Client: The target is exo-alpha-sialidase from Leptospira brenneri.

Target sequence: MDDTPLPRLVDDLTSITFGKGVFVAVARSGIRQILVSWNGVDWFSYAGHDAGYWEEVHYANGLFIASASGGSGSRIMSSTDGLFWTSRIPTAPNPYKAIGFGNDTWVILATNGTLESRVQWATWKKN

Starting nanobody, numbered sequentially: QVQLVETGGGLVQAGGSLRLSCAASGNLSSIYVVGWYRQAPGKQRELVAAISDSGRTIYADSVQGRFTISRDNAKNAVYLQMNSLTPEDTAVYFCNAMQEREDDPDSAIYYWGQGTQVTVSS

Structure prediction before any mutation:
């Protein structure tokens, strides 16, 4: 039996989801802001996108979507596998946070009371 | 069903090169993502490099510019070319493959190889 304590994850973890057999988490700060685990115990971190204040990650219907409340780059990104992420250009550079999916529609709410809504699933599913 | 076998590990002097191979017993062209991971004693397993079915690649910061992942579907294999090796690269290297499930596209099947030891002496 291994008595070694589990290592600390990165600071400022904000959100976690599960899909495609993996856990995916994001962090508001740091260089490696994407974290992936197959078993919830062994984690690796990855710097795959623009630095930002990543707030939430959500999996639905074959796609991971993540949102950021700030940063100089794109504040929405997507992935079909949790490893390869693609920047998505929002309608406006709002401070995005809450993510929901229903009726083939992604909705991302911003803390300033605005929203992003995309009914075109295929636009974000590939790449 | 896929079985993965890693080869190409061994002992090498710092500054040297090795090429790891991950051979699959299934059709790699149906595998969405293949990655190389490593685990040094007392450390967590970490991503080294991954390659998608479309050829996109990602690398850990510590290996960027020194390691190259490539995929040869005709040979049903994935390779990791490791150049400019340092003692910090010493680890067991594992191949991992992710296959999307046909009957449940919201889940996946993950295959792990047994690992191959890489030891870099100073």
């Amino acid at each position: 039996m291994d008595d070694t304590p589990l290592p600390r994850l990165v600071d400022d973890l904000t959100s976690i989801t599960f899909g495609k057999g993996v856990f995916v988490a994001v962090a508001r700060s740091g260089i490696r802001q994407i974290l992936v685990s197959w078993n919830g115990v062994d984690w690796f971190s990855y710097a795959g996108h623009d630095a930002g204040y990543w707030e939430e990650v959500h999996y639905a219907n074959g796609l991971f979507i993540a949102s950021a409340s700030g940063g100089s780059g794109s504040r929405i990104m997507s992935s079909t596998d949790g490893l390869f992420w693609t920047s998505r250009i929002p309608t406006a550079p709002n401070p995005y946070k809450a993510i929901g999916f229903g009726n083939d529609t992604w909705v991302i709410l911003a803390t300033n009371g605005t929203l992003e809504s995309r009914v075109q699933w295929a636009t974000w599913k590939k790449n | 069903q896929v079985q993965l076998v890693e080869t190409g590990g061994g002992l090498v002097q710092a500054g040297g090169s090795l090429r790891l191979s991950c051979a699959a017993s299934g059709n790699l062209s149906s595998i969405y993502v293949v990655g190389w991971y490593r685990q040094a004693p007392g450390k967590q397993r970490e991503l080294v490099a991954a390659i998608s079915d479309s050829g996109r690649t990602i690398y850990a910061d510590s290996v960027q510019g020194r390691f190259t992942i490539s995929r040869d579907n005709a040979k049903n294999a994935v390779y990791l070319q490791m150049n400019s090796l340092t003692p910090e690269d010493t680890a067991v290297y594992f191949c991992n493959a992710m296959q999307e499930r046909e009957d449940d596209p919201d889940s996946a099947i993950y295959y792990w190889g047994q690992g191959t030891q890489v030891t870099v002496s100073s």

Consultant: All structures and outcomes here are computed predictions, untested by experiment.

Client: What happens when the binder takes Ala50 to His, Ser107 to Gly, Ala108 to Tyr and Tyr110 to Asn?

Consultant: The modelled interface deteriorates sharply, leaving no reliable pose. Tyr110 originally rests on target Gly21, Val22 and Trp38, so losing its ring may contribute.

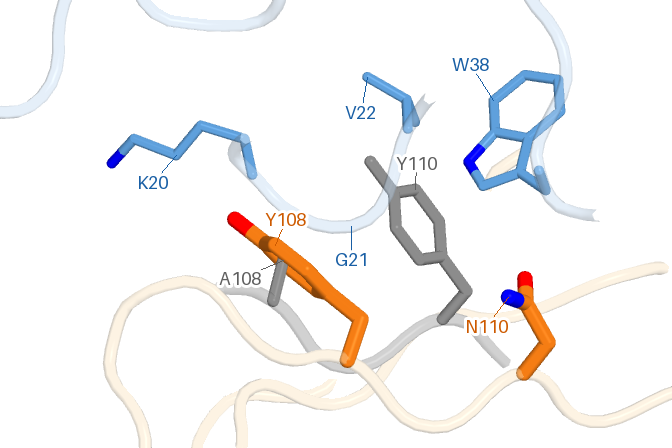
Tyr110 to Asn and Ala108 to Tyr near target Lys20 and Trp38, with old side chains gray, new ones orange and target residues blue. Only one of the repeated predictions is pictured each time, with dashes for its possible hydrogen bonds; the text counts only contacts that most of the models share.

Client: And Val33 to Ala, Ile58 to Gln, Glu100 to Arg and Ser107 to Gly?

Consultant: Again the interface deteriorates greatly, with no dependable placement. Val33 and Ile58 lose their fit for target Phe84, perhaps, while arginine could repel target Lys20, formerly Glu100's salt-bridge partner.

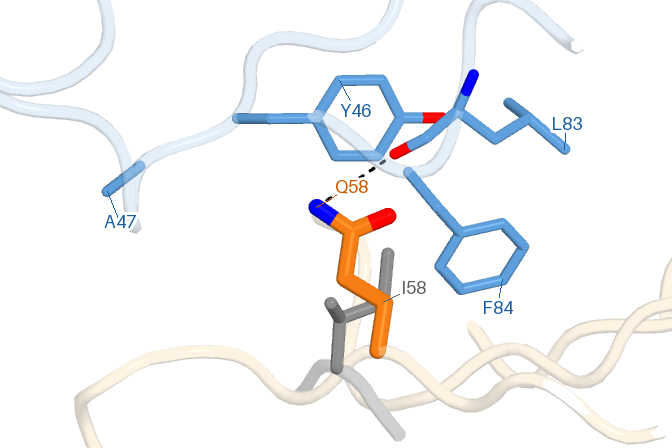
Ile58 to Gln near target Tyr46 and Phe84.

Client: What about Ile58 to Arg, Asp106 to Pro, Ala108 to Pro and Tyr110 to Arg?

Consultant: A large deterioration follows, and the pose is uncertain. Charges replace side chains that lie against target Phe84 and Trp38, and the prolines may distort the binder's CDR3 loop.

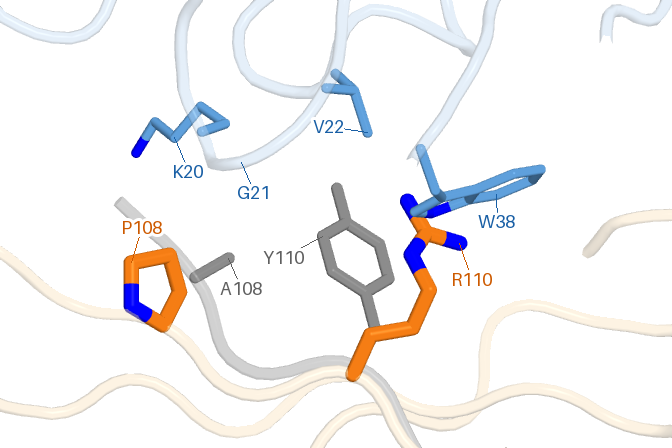
Tyr110 to Arg and Ala108 to Pro, overlaid on the earlier pose near target Lys20 and Trp38.

Client: Tyr32 to Thr with Ser52 to Asn?

Consultant: The modelled interface improves, making this the template for further changes. Position 32 gives up its contact with target Asp81, while Asn52 meets target Phe84 as serine does. These contacts don't explain the gain.

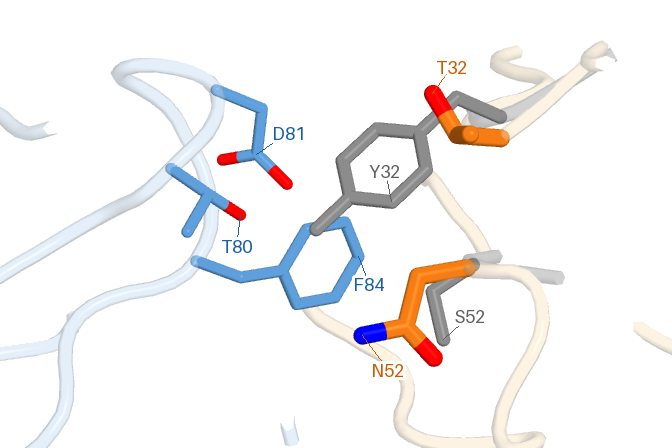
Tyr32 to Thr and Ser52 to Asn near target Asp81 and Phe84.

Client: How about Ala50 to Tyr, Ile51 to Phe, Ile58 to Val and Ala108 to Trp?

Consultant: The interface deteriorates severely, and no trustworthy pose emerges. The alanines sit against target Phe84 and Lys20, where large rings may not fit.

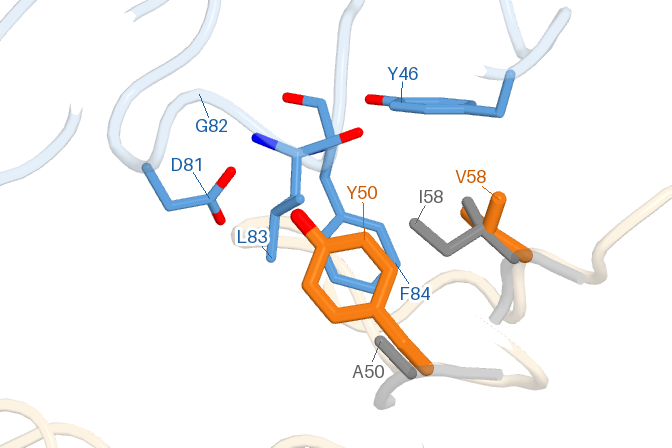
Ile58 to Val and Ala50 to Tyr, overlaid on the template's pose near target Tyr46 and Phe84.

Client: Asn52 to Gln and Arg56 to Tyr?

Consultant: This pair makes the interface deteriorate. Gln52 gains a hydrogen bond to target Asp81, but Tyr56 lacks arginine's bonds to target Thr86 and the Trp85 backbone. Binder Pro105 also loses its bond to target Lys20.

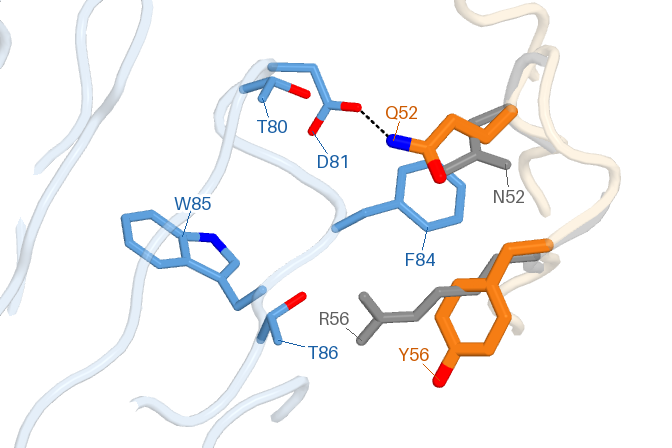
Arg56 to Tyr and Asn52 to Gln near target Asp81, Phe84 and Trp85.

Client: What of Arg56 to Thr, Ile58 to Leu, Asp106 to Gly and Tyr110 to Trp?

Consultant: The interface is essentially unchanged, so the template stays. Gly106 drops the hydrogen bonds to target Lys20, Tyr59 and Gly62, while Trp110 additionally reaches target Val22 and Leu83, possibly compensating.

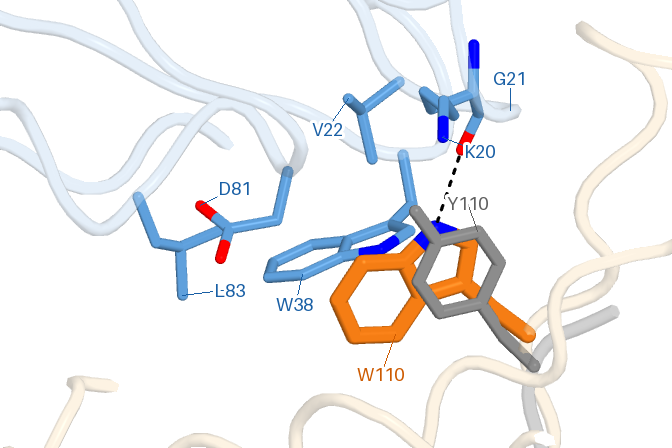
Tyr110 to Trp near target Val22, Trp38 and Leu83.

Client: And Leu28 to Ile, Ser30 to Gly, Ile109 to Thr and Tyr110 to Val?

Consultant: Here the modelled interface improves, and this variant becomes the template. Val110 keeps target Trp38 but loses tyrosine's bond to the target's Lys20 backbone; the other changed residues make no lasting contact. Binder Tyr37 gains a hydrogen bond to target Tyr46, and binder Arg45 replaces Leu47 against target Phe44. The framework may settle better, though no single change can be credited.

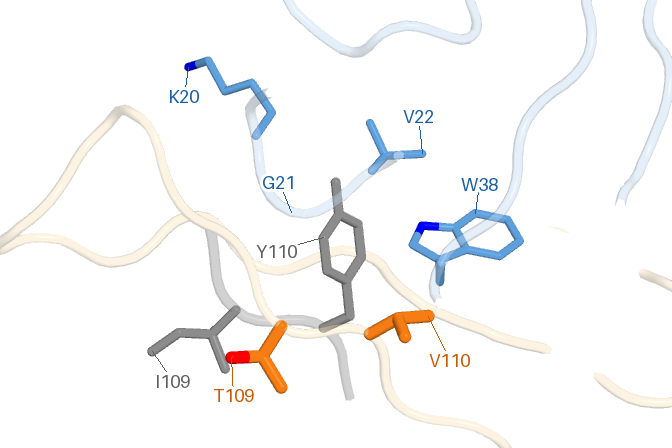
Tyr110 to Val and Ile109 to Thr near target Lys20 and Trp38.

Client: Ile51 to Val, Asn96 to Ser, Met98 to Ile and Glu100 to Gln?

Consultant: The interface deteriorates markedly. Neutral Gln100 trades the salt bridge with target Lys20 for a bond to its backbone, plausibly a poor exchange. Ile98 still meets target Trp38, but binder Trp112 no longer does.

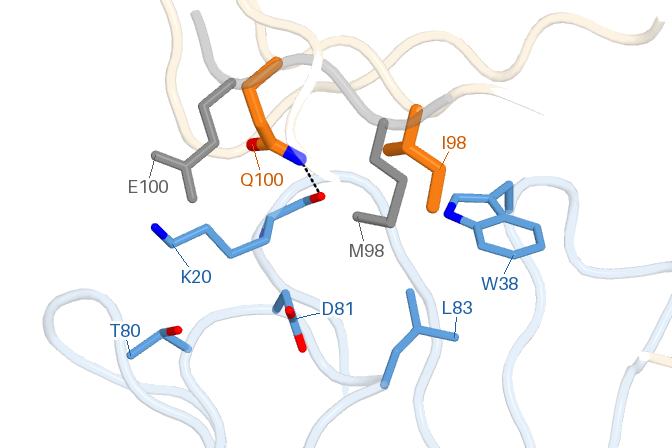
Met98 to Ile and Glu100 to Gln near target Lys20 and Trp38.

Client: What do Val33 to Ala and Asp106 to Leu do?

Consultant: They cause a large deterioration. The shorter Ala33 only grazes target Asp81 and Phe84, and Leu106 loses the bonds to target Lys20 and Gly62.

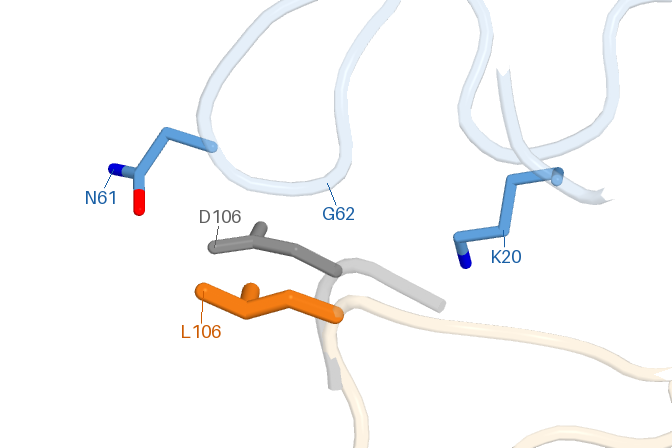
Asp106 to Leu near target Lys20, Asn61 and Gly62, with the template overlaid on the new pose.

Client: Asp106 to Val with Ser107 to Glu?

Consultant: The interface holds about level, and the template is kept. Val106 lies against target Asn61 and Gly62, with its backbone bonded to target Tyr59, while Glu107 finds no steady partner. Aspartate therefore seems replaceable.

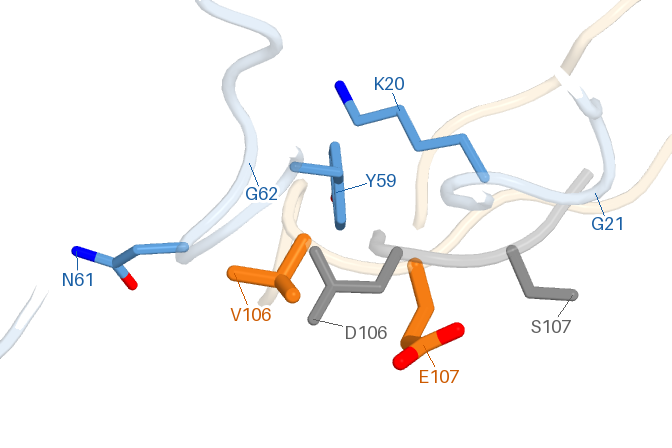
Asp106 to Val and Ser107 to Glu near target Tyr59, Asn61 and Gly62.

Client: How about Ile51 to Leu, Arg56 to Lys, Asn96 to Gly and Asp106 to Asn?

Consultant: The modelled interface deteriorates steeply. Lys56 loses the bond to the target's Trp85 backbone, and Asn106 the one to target Lys20. An earlier variant tolerates both losses, so they are an incomplete explanation.

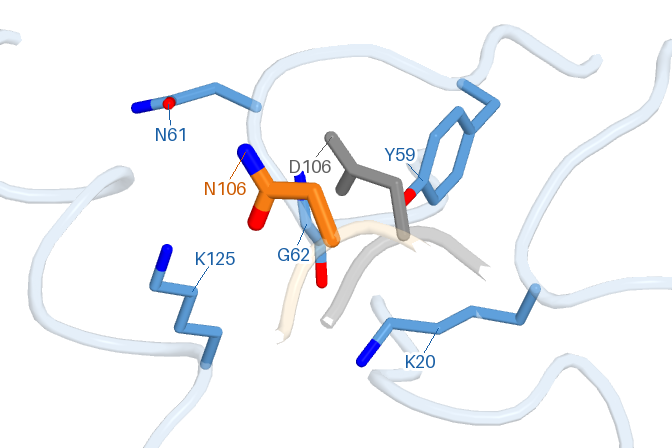
Asp106 to Asn near target Tyr59, Asn61 and Gly62.

Client: Ile51 to Val, Thr57 to Ile, Glu100 to Lys and Ser107 to Thr?

Consultant: Together they make the interface deteriorate greatly. Lys100 loses touch with target Lys20, as like charges might. The other changed positions only brush the target, before and after.

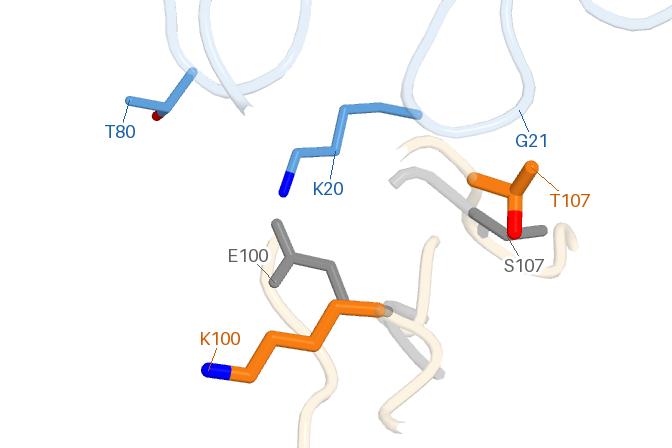
Glu100 to Lys and Ser107 to Thr near target Lys20 and Gly21.

Client: And Asp106 to Tyr with Ser107 to Val?

Consultant: The interface deteriorates. Tyr106 retains the backbone bond to target Lys20 but loses target Tyr59 and Gly62, perhaps because its ring fits poorly. Val107 hardly reaches the target.

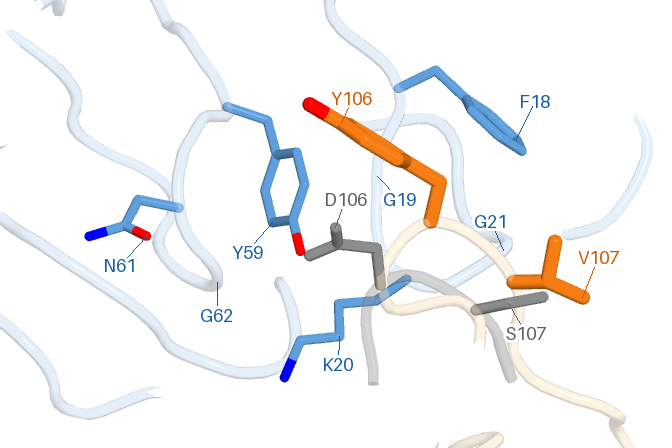
Asp106 to Tyr and Ser107 to Val near target Lys20 and Tyr59.

Client: Val33 to Asn, Asn52 to Phe, Met98 to Leu and Asp106 to Tyr?

Consultant: The deterioration is severe, with no credible pose. Residues facing target Phe84, Trp38 and Tyr59 all change at once, obscuring the cause.

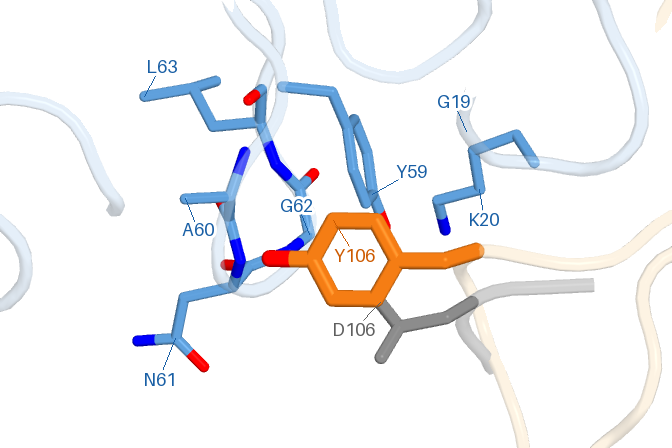
Asp106 to Tyr, overlaid on the template's pose near target Tyr59 and Asn61.

Client: What about Asn52 to Val and Pro105 to Leu?

Consultant: The interface deteriorates sharply. Val52 still touches target Phe84, but Leu105 loses the backbone bond to target Lys20. Binder Asp61's salt bridge with target Arg32 also disappears, suggesting a wider shift.

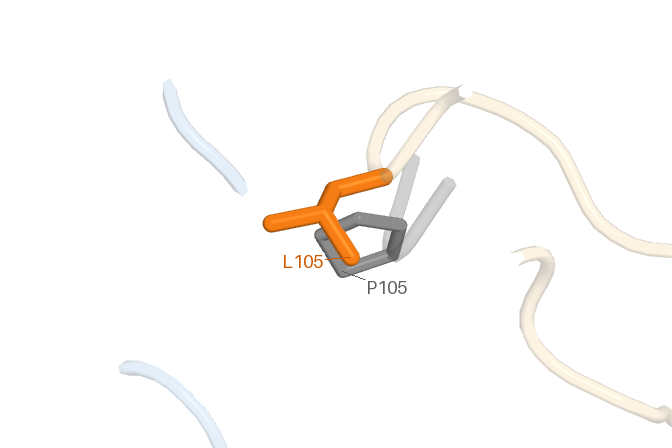
Pro105 to Leu, with no target residue near enough to draw.

Client: Ala50 to Gln, Ile58 to Leu, Pro105 to Val and Val110 to Ala?

Consultant: The modelled interface stays much the same, and the template stands. Gln50 adds a bond to the target's Leu83 backbone. Leu58 still covers target Tyr46 and Phe84, Val105 keeps the bond to target Lys20, and Ala110 reaches target Trp38.

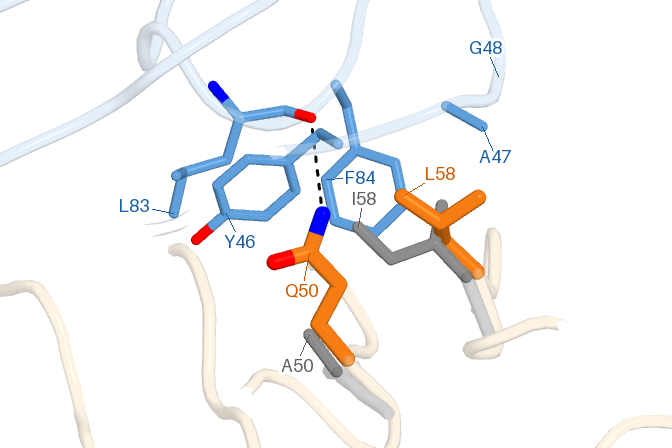
Ile58 to Leu and Ala50 to Gln near target Tyr46, Leu83 and Phe84.

Client: Which design comes out best overall?

Consultant: The one carrying Leu28 to Ile, Ser30 to Gly, Tyr32 to Thr, Ser52 to Asn, Ile109 to Thr and Tyr110 to Val. Its modelled interface improves greatly on the start, though confidence in it is moderate.

Final sequence: QVQLVETGGGLVQAGGSLRLSCAASGNISGITVVGWYRQAPGKQRELVAAINDSGRTIYADSVQGRFTISRDNAKNAVYLQMNSLTPEDTAVYFCNAMQEREDDPDSATVYWGQGTQVTVSS

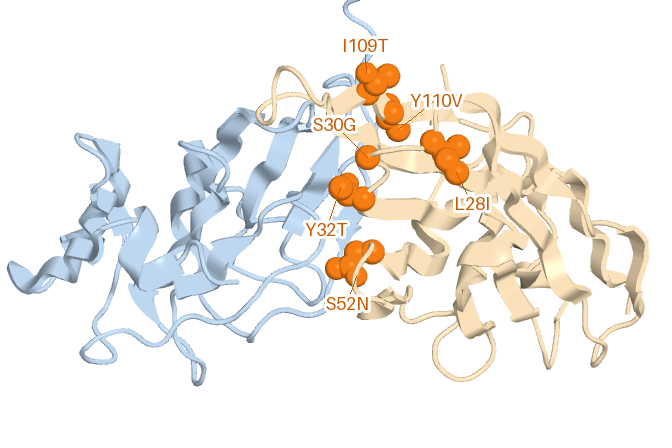
The final complex, with the target pale blue, the binder pale orange and side chains differing from the start as orange spheres.

Client: What does this target want from a binder?

Consultant: The predictions favor covering its aromatic residues. Binder Val33, Ala50, Asn52, Arg56 and Ile58 surround target Phe84; binder Tyr37, Arg45 and Leu47 meet target Phe44 or Tyr46; and binder Met98, Val110 and Trp112 cover target Trp38. Isoleucine or leucine suits position 58, and nonpolar side chains of various sizes suit 110.

They also favor an acidic residue at binder position 100 opposite target Lys20, with backbone bonds from 105 and 106. Aspartate serves at 106, though variants with valine or glycine hold level.

They disfavor variants with rings at binder positions 50, 106 or 108, asparagine or arginine at 110, or replacements of Val33, Ile51 or Glu100. Those changes always come with others, so each warning is an inference.